Designing a minibinder against Rothia regucalcin

This site on regucalcin from Rothia poses a mixed chemical problem. A strand offers backbone groups that need hydrogen-bond partners, and around them lie small hydroxyl side chains, aromatic rings and charged arginines. A 65-residue binder has to meet them all with one fold.

Target sequence: MSTNENLTSAEIIKRFNHFYDCWLDSITITYAKGTAVRLRFCAVDRNHVDGGWEKAATDDVWRYVTVTLEDISDYRVQGPFISICSGVHVLERDGKIGLDIEGDNDNPETFEDIAEADIYFIAESATWELGPLGVHCCEGT

Starting binder: MKIESVYIAEGAVLIFYEDGTIHILNTRTRRFEEITSPELVDLARRLLAGDPVRPEDILLALRRR

Co-folded model of the target and the binder:
């Protein structure tokens, strides 16, 4: 059973180094009961590299990280999709969450700041799930 | 037809319709094409469910037909 239900966005962002130098594997948008989005990242789990930085070059410390954003009120997916990801910003305010992919604003303070990015989502909730360690996400997935 | 889901990845865009129809963007023709074979439908639905099936594997399977 999953042990991921207690993970906060702040903990995930810190644990996965703000998704710097990772892969955005896919974006799934589902419209059946309101709008929901699933983002799947493949990233290095910093909890497993504190004792040896050279391990980040192996598959042993990589894993899928998935966020499901529900009750989307605003979003944009613009431009060519390029899976190499250099950063994710998260803003939690007023019971809502904003997330951008590679937004230019390093410290977004409003949802308007989040919405400046080419790819962003504003949702009522986020649920994070972690896949197993040892995933070949950058070369053999 | 009403769209149920859209899956976006590098090299593939899949559109899933409420009636079960699935279209994939063919990067050679730049046109969306319907996926009809049961094998390809299964792969596309596993991808939508989050299984580790790469979009390139679906595109390669399409080229073999």
């Amino acid at each position: 059973m999953s042990t991921n239900e207690n993970l906060t966005s702040a903990e995930i962002i810190k644990r996965f180094n703000h998704f710097y130098d990772c892969w955005l594997d896919s974006i799934t948008i589902t419209y059946a009961k309101g709008t929901a989005v699933r983002l799947r990242f493949c990233a290095v789990d910093r909890n497993h590299v504190d004792g040896g930085w050279e391990k980040a070059a192996t598959d042993d410390v990589w894993r899928y990280v998935t966020v499901t954003l529900e009750d989307i009120s605003d979003y944009r997916v613009q431009g060519p999709f390029i899976s190499i990801c250099s950063g994710v910003h998260v803003l939690e305010r007023d019971g809502k969450i904003g997330l951008d992919i590679e937004g230019d604003n390093d410290n977004p303070e409003t949802f308007e700041d989040i919405a400046e990015a080419d790819i962003y989502f504003i949702a009522e909730s986020a649920t994070w799930e972690l896949g197993p360690l040892g995933v070949h996400c950058c070369e053999g997935t | 037809m009403k769209i149920e889901s859209v899956y976006i990845a590098e090299g593939a865009v899949l559109i899933f319709y409420e009636d079960g129809t699935i279209h994939i963007l063919n990067t050679r023709t730049r046109r969306f094409e319907e996926i009809t074979s049961p094998e390809l439908v299964d792969l596309a639905r596993r991808l939508l469910a989050g299984d580790p099936v790469r979009p390139e594997d679906i595109l390669l399977a399409l080229r073999r037909r």

Every binding verdict here comes from evaluating a predicted structure, so structures and outcomes alike are computed, not measured.

At the start, binder E4, V6 and I8 pair backbone to backbone with target Y31, I29 and I27. Binder E10 meets target F81 and S83, while the backbones of binder L48 and G50 hydrogen-bond to target R38 and R40. Each step makes substitutions in the template, the best binder so far, and is judged against it.

Problem: Is the variant with P to V at position 55 and E to S at position 56 predicted to bind more strongly?

Solution: Yes, it appears to, and it becomes the template. Neither position, in the second helix, touches the target steadily before or after. Binder R54 gains a hydrogen bond to the backbone of target H136, so the benefit may be indirect.

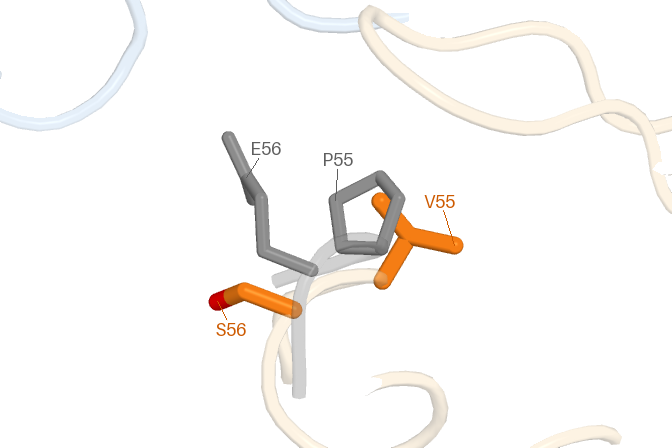
P to V at position 55 and E to S at position 56, with old side chains gray, new ones orange and no target residue (blue in close-ups) near enough to draw. Each close-up shows one of several predicted models, with close polar atoms joined by dashes; a bond that most other predictions lack is treated as absent in the text.

Problem: Are L to Q at position 48, A to Q at 49 and G to K at 50 gain-of-affinity substitutions?

Solution: No, together they sharply reduce predicted affinity. This end of the first helix and its loop normally meet target R38 and R40, but the variant cannot be placed reliably. Losing leucine's bulk or glycine's flexibility may distort the turn.

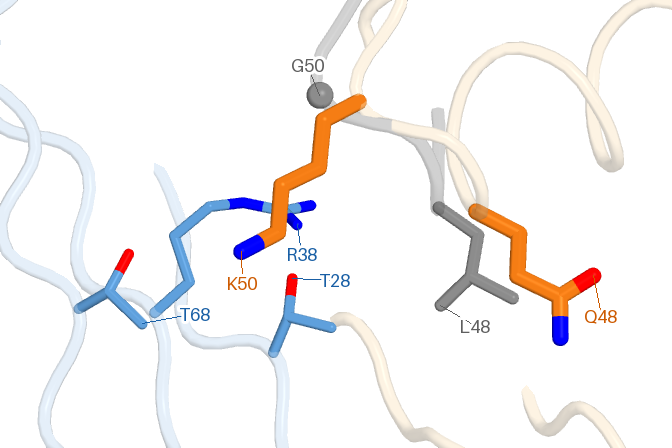
L to Q at position 48 and G to K at 50, overlaid on the template's pose near target T28, R38 and T68.

Problem: Could R to L at position 54 give the binder a tighter hold?

Solution: No, the modelled hold stays similar, and arginine remains. This loop residue trades its bond to target H136 for packing against target E139, apparently an even exchange.

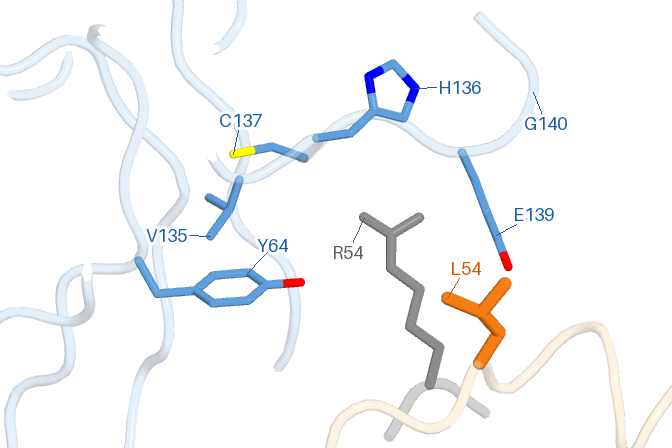
R to L at position 54, near target Y64, H136 and E139.

Problem: Does the variant with G to N at position 11 and L to D at position 48 lose affinity?

Solution: Yes, much predicted affinity is lost, and no dependable binding arrangement emerges. Binder loop residue G11 has no lasting contact, whereas L48 bonds through its backbone to target R38. Either substitution could upset the local fold.

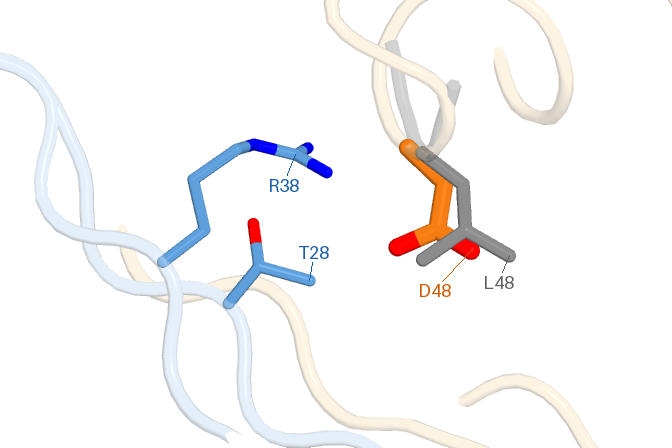
L to D at position 48, overlaid on the template's pose beside target T28 and R38.

Problem: In which direction do Y to L at position 7, E to D at 10 and A to R at 49 push binding?

Solution: Upward in the prediction, and all three enter the template. Position 7 still rests against target S26, and 49 still only grazes target R38. D10 lies against target F81 and S83, whereas the outgoing template's E10 bonds to the backbone of target T141. Binder A9 also gains contact with target S26, and binder V53 a backbone bond to target R40. No single substitution can claim the credit.

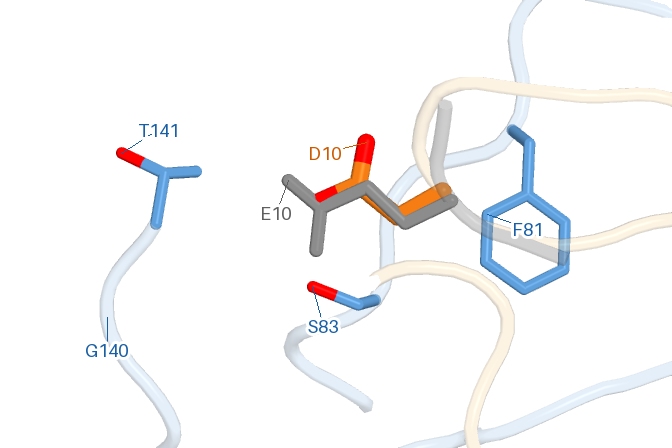
E to D at position 10, with target F81, S83 and T141.

Problem: Is the variant with E to K at position 4, D to E at 10 and D to E at 51 predicted to bind more strongly?

Solution: No, it appears to bind far more weakly. The original residues engage target Y31, F81, S83 and R40, but the variant's placement is too uncertain to show what fails.

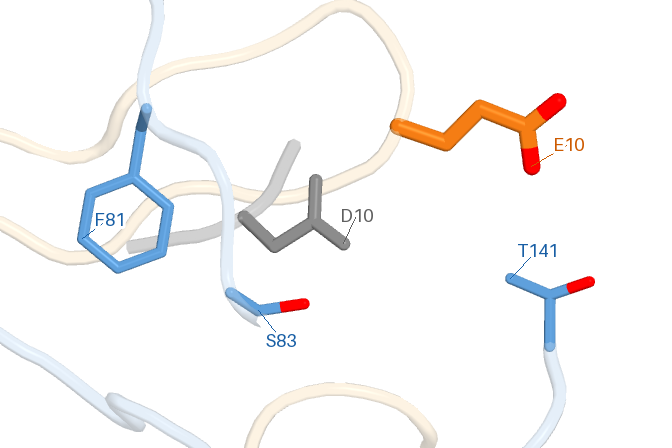
D to E at position 10, overlaid on the template's pose near target F81 and S83.

Problem: Is R to M at position 54 a gain-of-affinity substitution?

Solution: No, computed affinity is about unchanged, and the template stands. Arginine now hydrogen-bonds to target Y64 and H136 and forms a salt bridge with target E139; methionine merely leans on that glutamate. The contacts do not explain why this costs so little.

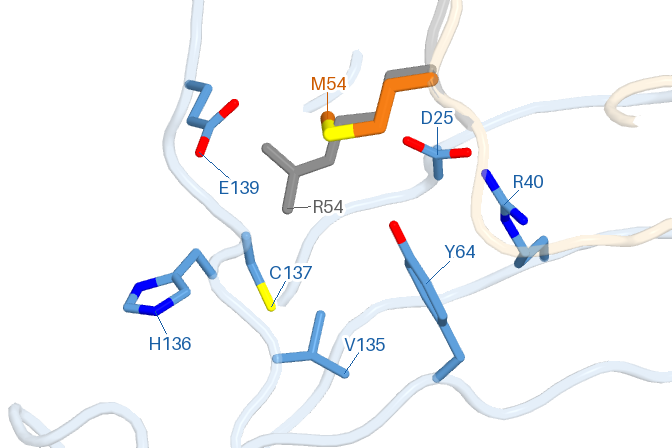
R to M at position 54, among target Y64, H136 and E139.

Problem: Could L to I at position 7, L to I at 47 and L to F at 48 tighten the hold?

Solution: No, the predicted hold stays similar, so none is kept. Position 7 shifts from target S26 to T28, which binder F48 also touches. Both helix positions keep their bonds to target R38, plausibly because these use the backbone, while binder S5 trades its hydrogen bond to target T30 for packing.

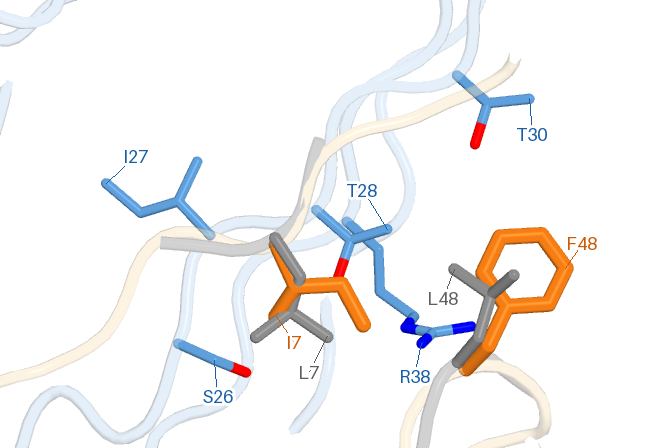
L to I at position 7 and L to F at 48, near target S26, T28 and R38.

Problem: Does the variant with D to E at position 10 and P to I at position 52 lose affinity?

Solution: No, predicted affinity is preserved, and the template is unchanged. The longer E10 adds hydrogen bonds to target S83, and loop residue I52 settles against target Y64 and P132, where proline only brushes target R40 and Y64. Extra contacts need not bring a gain.

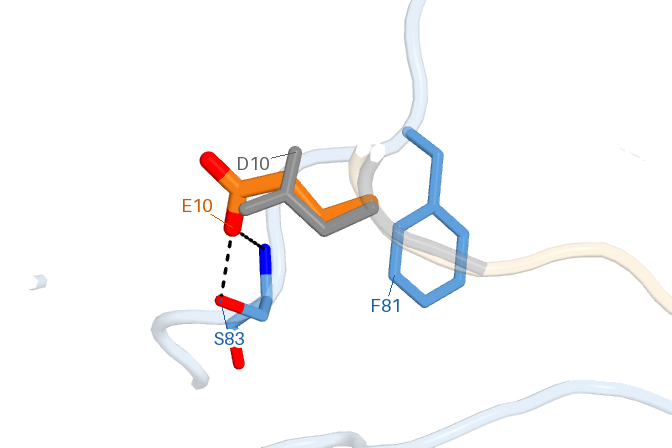
D to E at position 10, beside target F81 and S83.

Problem: In which direction do A to V at position 9 and D to Q at position 51 push binding?

Solution: Downward, as modelled. Strand position 9 still meets target S26, but the backbones of binder 51 and V53 let go of target R40. Aspartate may help shape this loop beside the positive arginine, though the bulkier valine could share the blame.

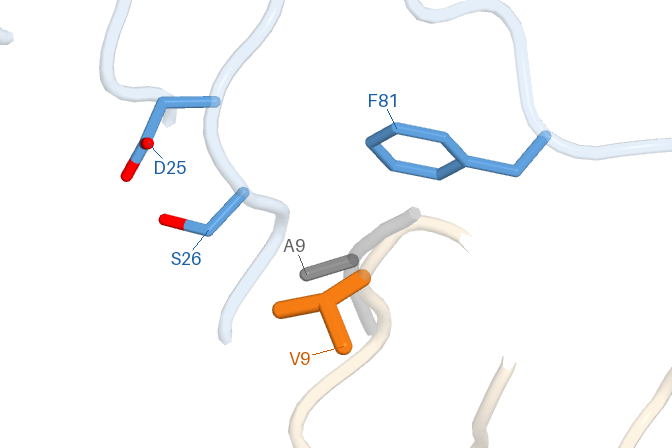
A to V at position 9, with target D25, S26 and F81.

Problem: Is the variant with E to K at position 4, L to Y at 7 and D to E at 51 predicted to bind more strongly?

Solution: No, it appears weaker. Positions 4 and 7 keep their contacts with target Y31 and S26, but 51 loses its bond to target R40, and binder R54 its bond to target H136. Negative charge alone seems insufficient at 51.

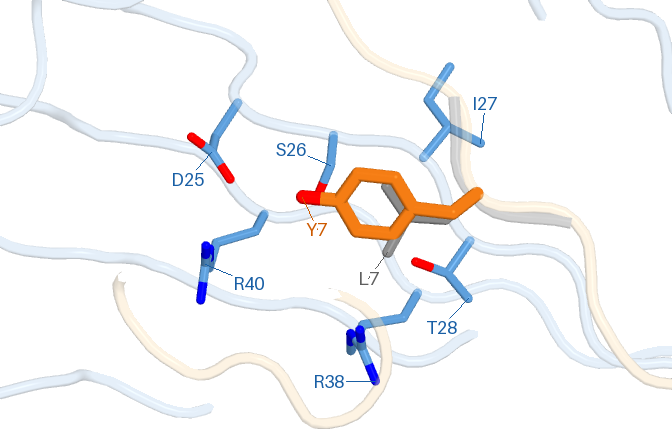
L to Y at position 7, near target S26, T28 and R40.

Problem: Are A to M at position 9 and R to K at position 54 gain-of-affinity substitutions?

Solution: No, they greatly reduce expected affinity. M9 still touches target S26, but lysine loses arginine's bonds, and binder D51 and V53 release target R40. Since position 54 tolerates leucine and methionine, crowding at 9 may contribute.

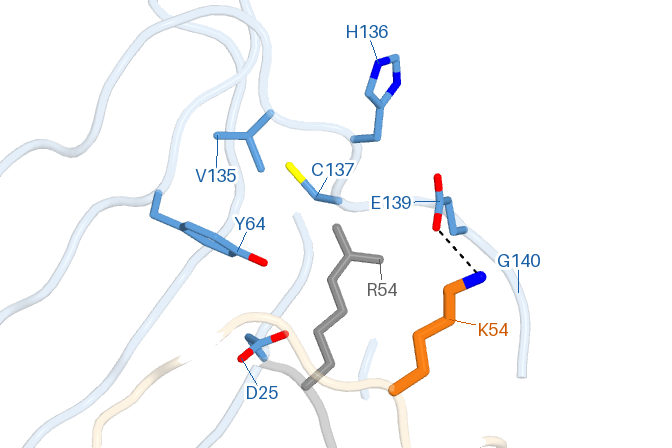
R to K at position 54, with target Y64, H136 and E139.

Problem: Could E to I at position 4 and D to L at position 10 give a tighter hold?

Solution: No, the predicted hold is much looser. I4 preserves the pairing with target Y31, but L10 leaves target F81 and S83, and two backbone bonds to target R40 vanish. A hydrophobic side chain does not necessarily settle on a nearby ring.

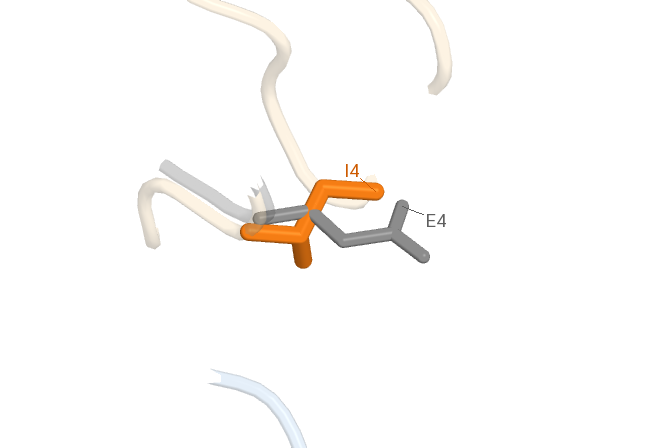
E to I at position 4, with no target residue near enough to draw.

Problem: Does the variant with V to M at position 6, A to K at 9 and L to V at 48 lose affinity?

Solution: Yes, the computed loss is large. M6 stays paired with target I29, but V48 loses the bond to target R38. K9 gains a salt bridge with target D25 yet sits near target R40, where repulsion may offset that attraction.

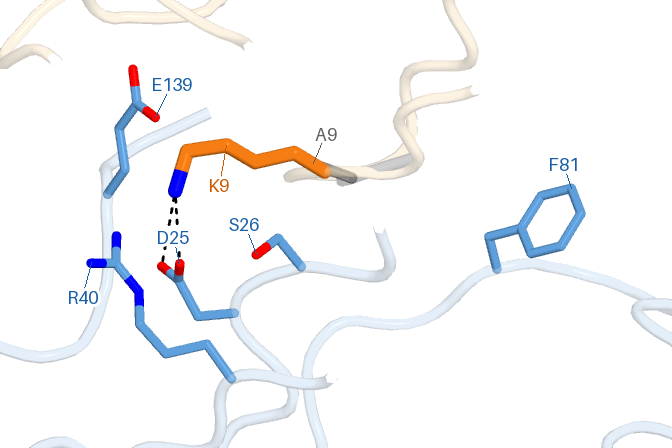
A to K at position 9, near target D25, S26 and R40.

Problem: In which direction do E to V at position 4, L to F at 47 and R to E at 49 push binding?

Solution: Steeply downward in the prediction. In the template, position 4 pairs with target Y31, while 47 bonds to target R38 and 49 skims it. The variant yields no trustworthy complex, leaving the cause open.

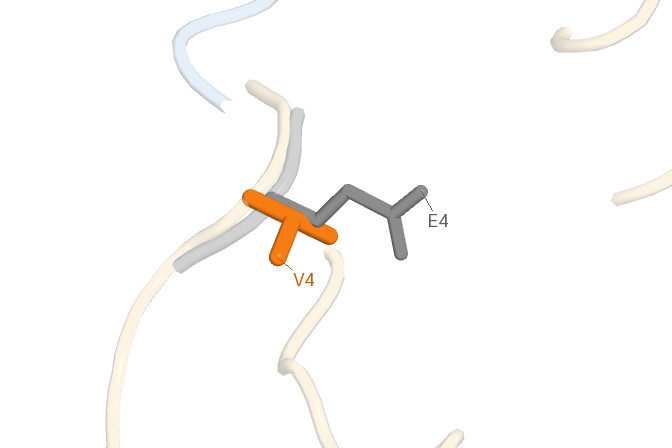
E to V at position 4, with no target residue within drawing range.

Problem: Is the variant with E to P at position 4 predicted to bind more strongly?

Solution: No, it appears far weaker and finds no reliable placement. Proline lacks the backbone amide hydrogen and fits strands poorly, so it probably disrupts the pairing with target Y31.

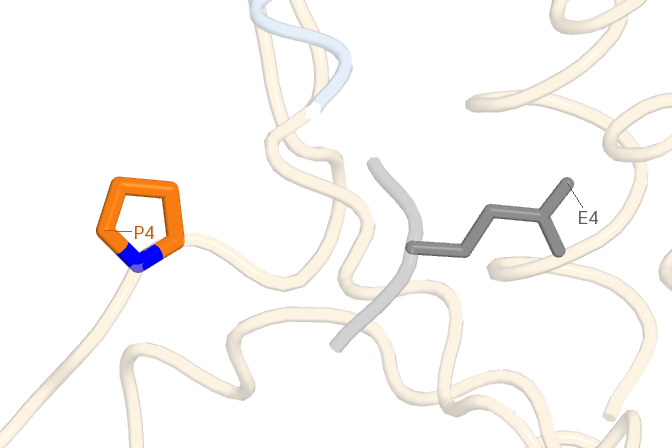
E to P at position 4, overlaid on the template's pose with no target residue drawn.

Problem: Is L to V at position 7 a gain-of-affinity substitution?

Solution: Yes, predicted affinity improves, and valine joins the template. Its packing moves from target S26 to T28. Beta-branched residues suit strands, but isoleucine reaches the same threonine without a gain, so valine's smaller size may matter, although isoleucine's accompanying substitutions blur the comparison.

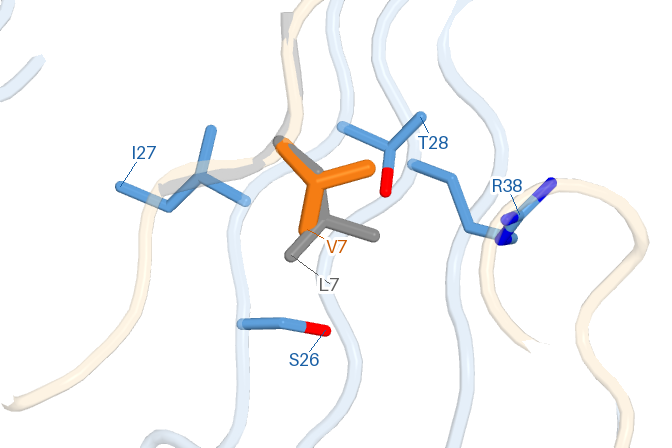
L to V at position 7, beside target S26 and T28.

Problem: Could I to M at position 3, D to M at 10 and R to N at 54 tighten the hold?

Solution: No, the modelled hold is far looser. Loop position 3 nearly loses target Y31, although M10 retains target F81 and S83. The shorter N54 keeps the bond to target H136 but misses target Y64 and C137. These losses may add up.

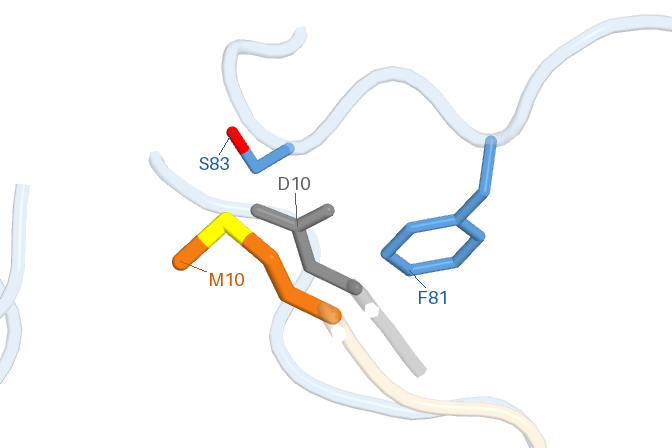
D to M at position 10, with target F81 and S83.

The best design overall is the template formed by L to V at position 7. It also carries D10, R49, V55 and S56, has a confidently modelled interface, and is predicted to bind far better than the start.

Final binder: MKIESVVIADGAVLIFYEDGTIHILNTRTRRFEEITSPELVDLARRLLRGDPVRVSDILLALRRR

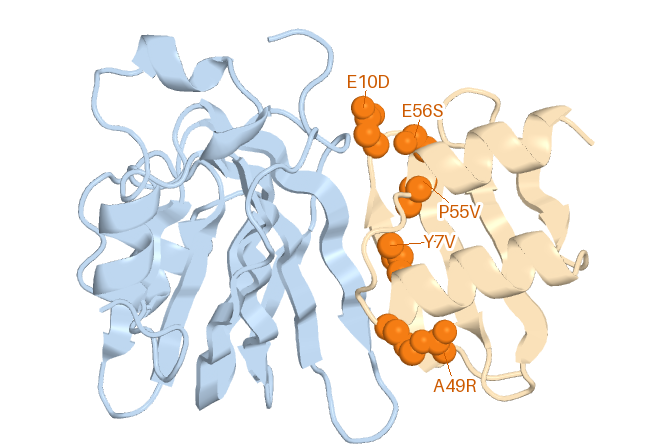
The final complex, target pale blue and binder pale orange, with side chains that differ from the start as orange spheres.

The predictions favor a binder anchored by its backbone. Binder positions 4, 6 and 8 pair with target Y31, I29 and I27 and call for strand-compatible residues. Alongside them, the favored design puts isoleucines at 3 and 8 against target Y31 and F81, serine at 5 by target T30, compact valine at 7 on target T28, small alanine at 9 on target S26, and aspartate at 10 against target F81 and S83, where glutamate can also serve.

The backbones of binder 47 and 48 engage target R38, and those of G50, D51 and V53 engage target R40. Here the predictions favor sizeable hydrophobic residues at 47 and 48 and keeping the loop's glycine and aspartate. Arginine at 54 reaches target Y64, H136 and C137, though leucine and methionine fare comparably.

The clearest thing to avoid is proline at 4. Larger residues at 9, polar ones at 48, hydrophobic ones at 10 and replacements for D51 also accompany weaker predicted binding, but each is seen only alongside other substitutions.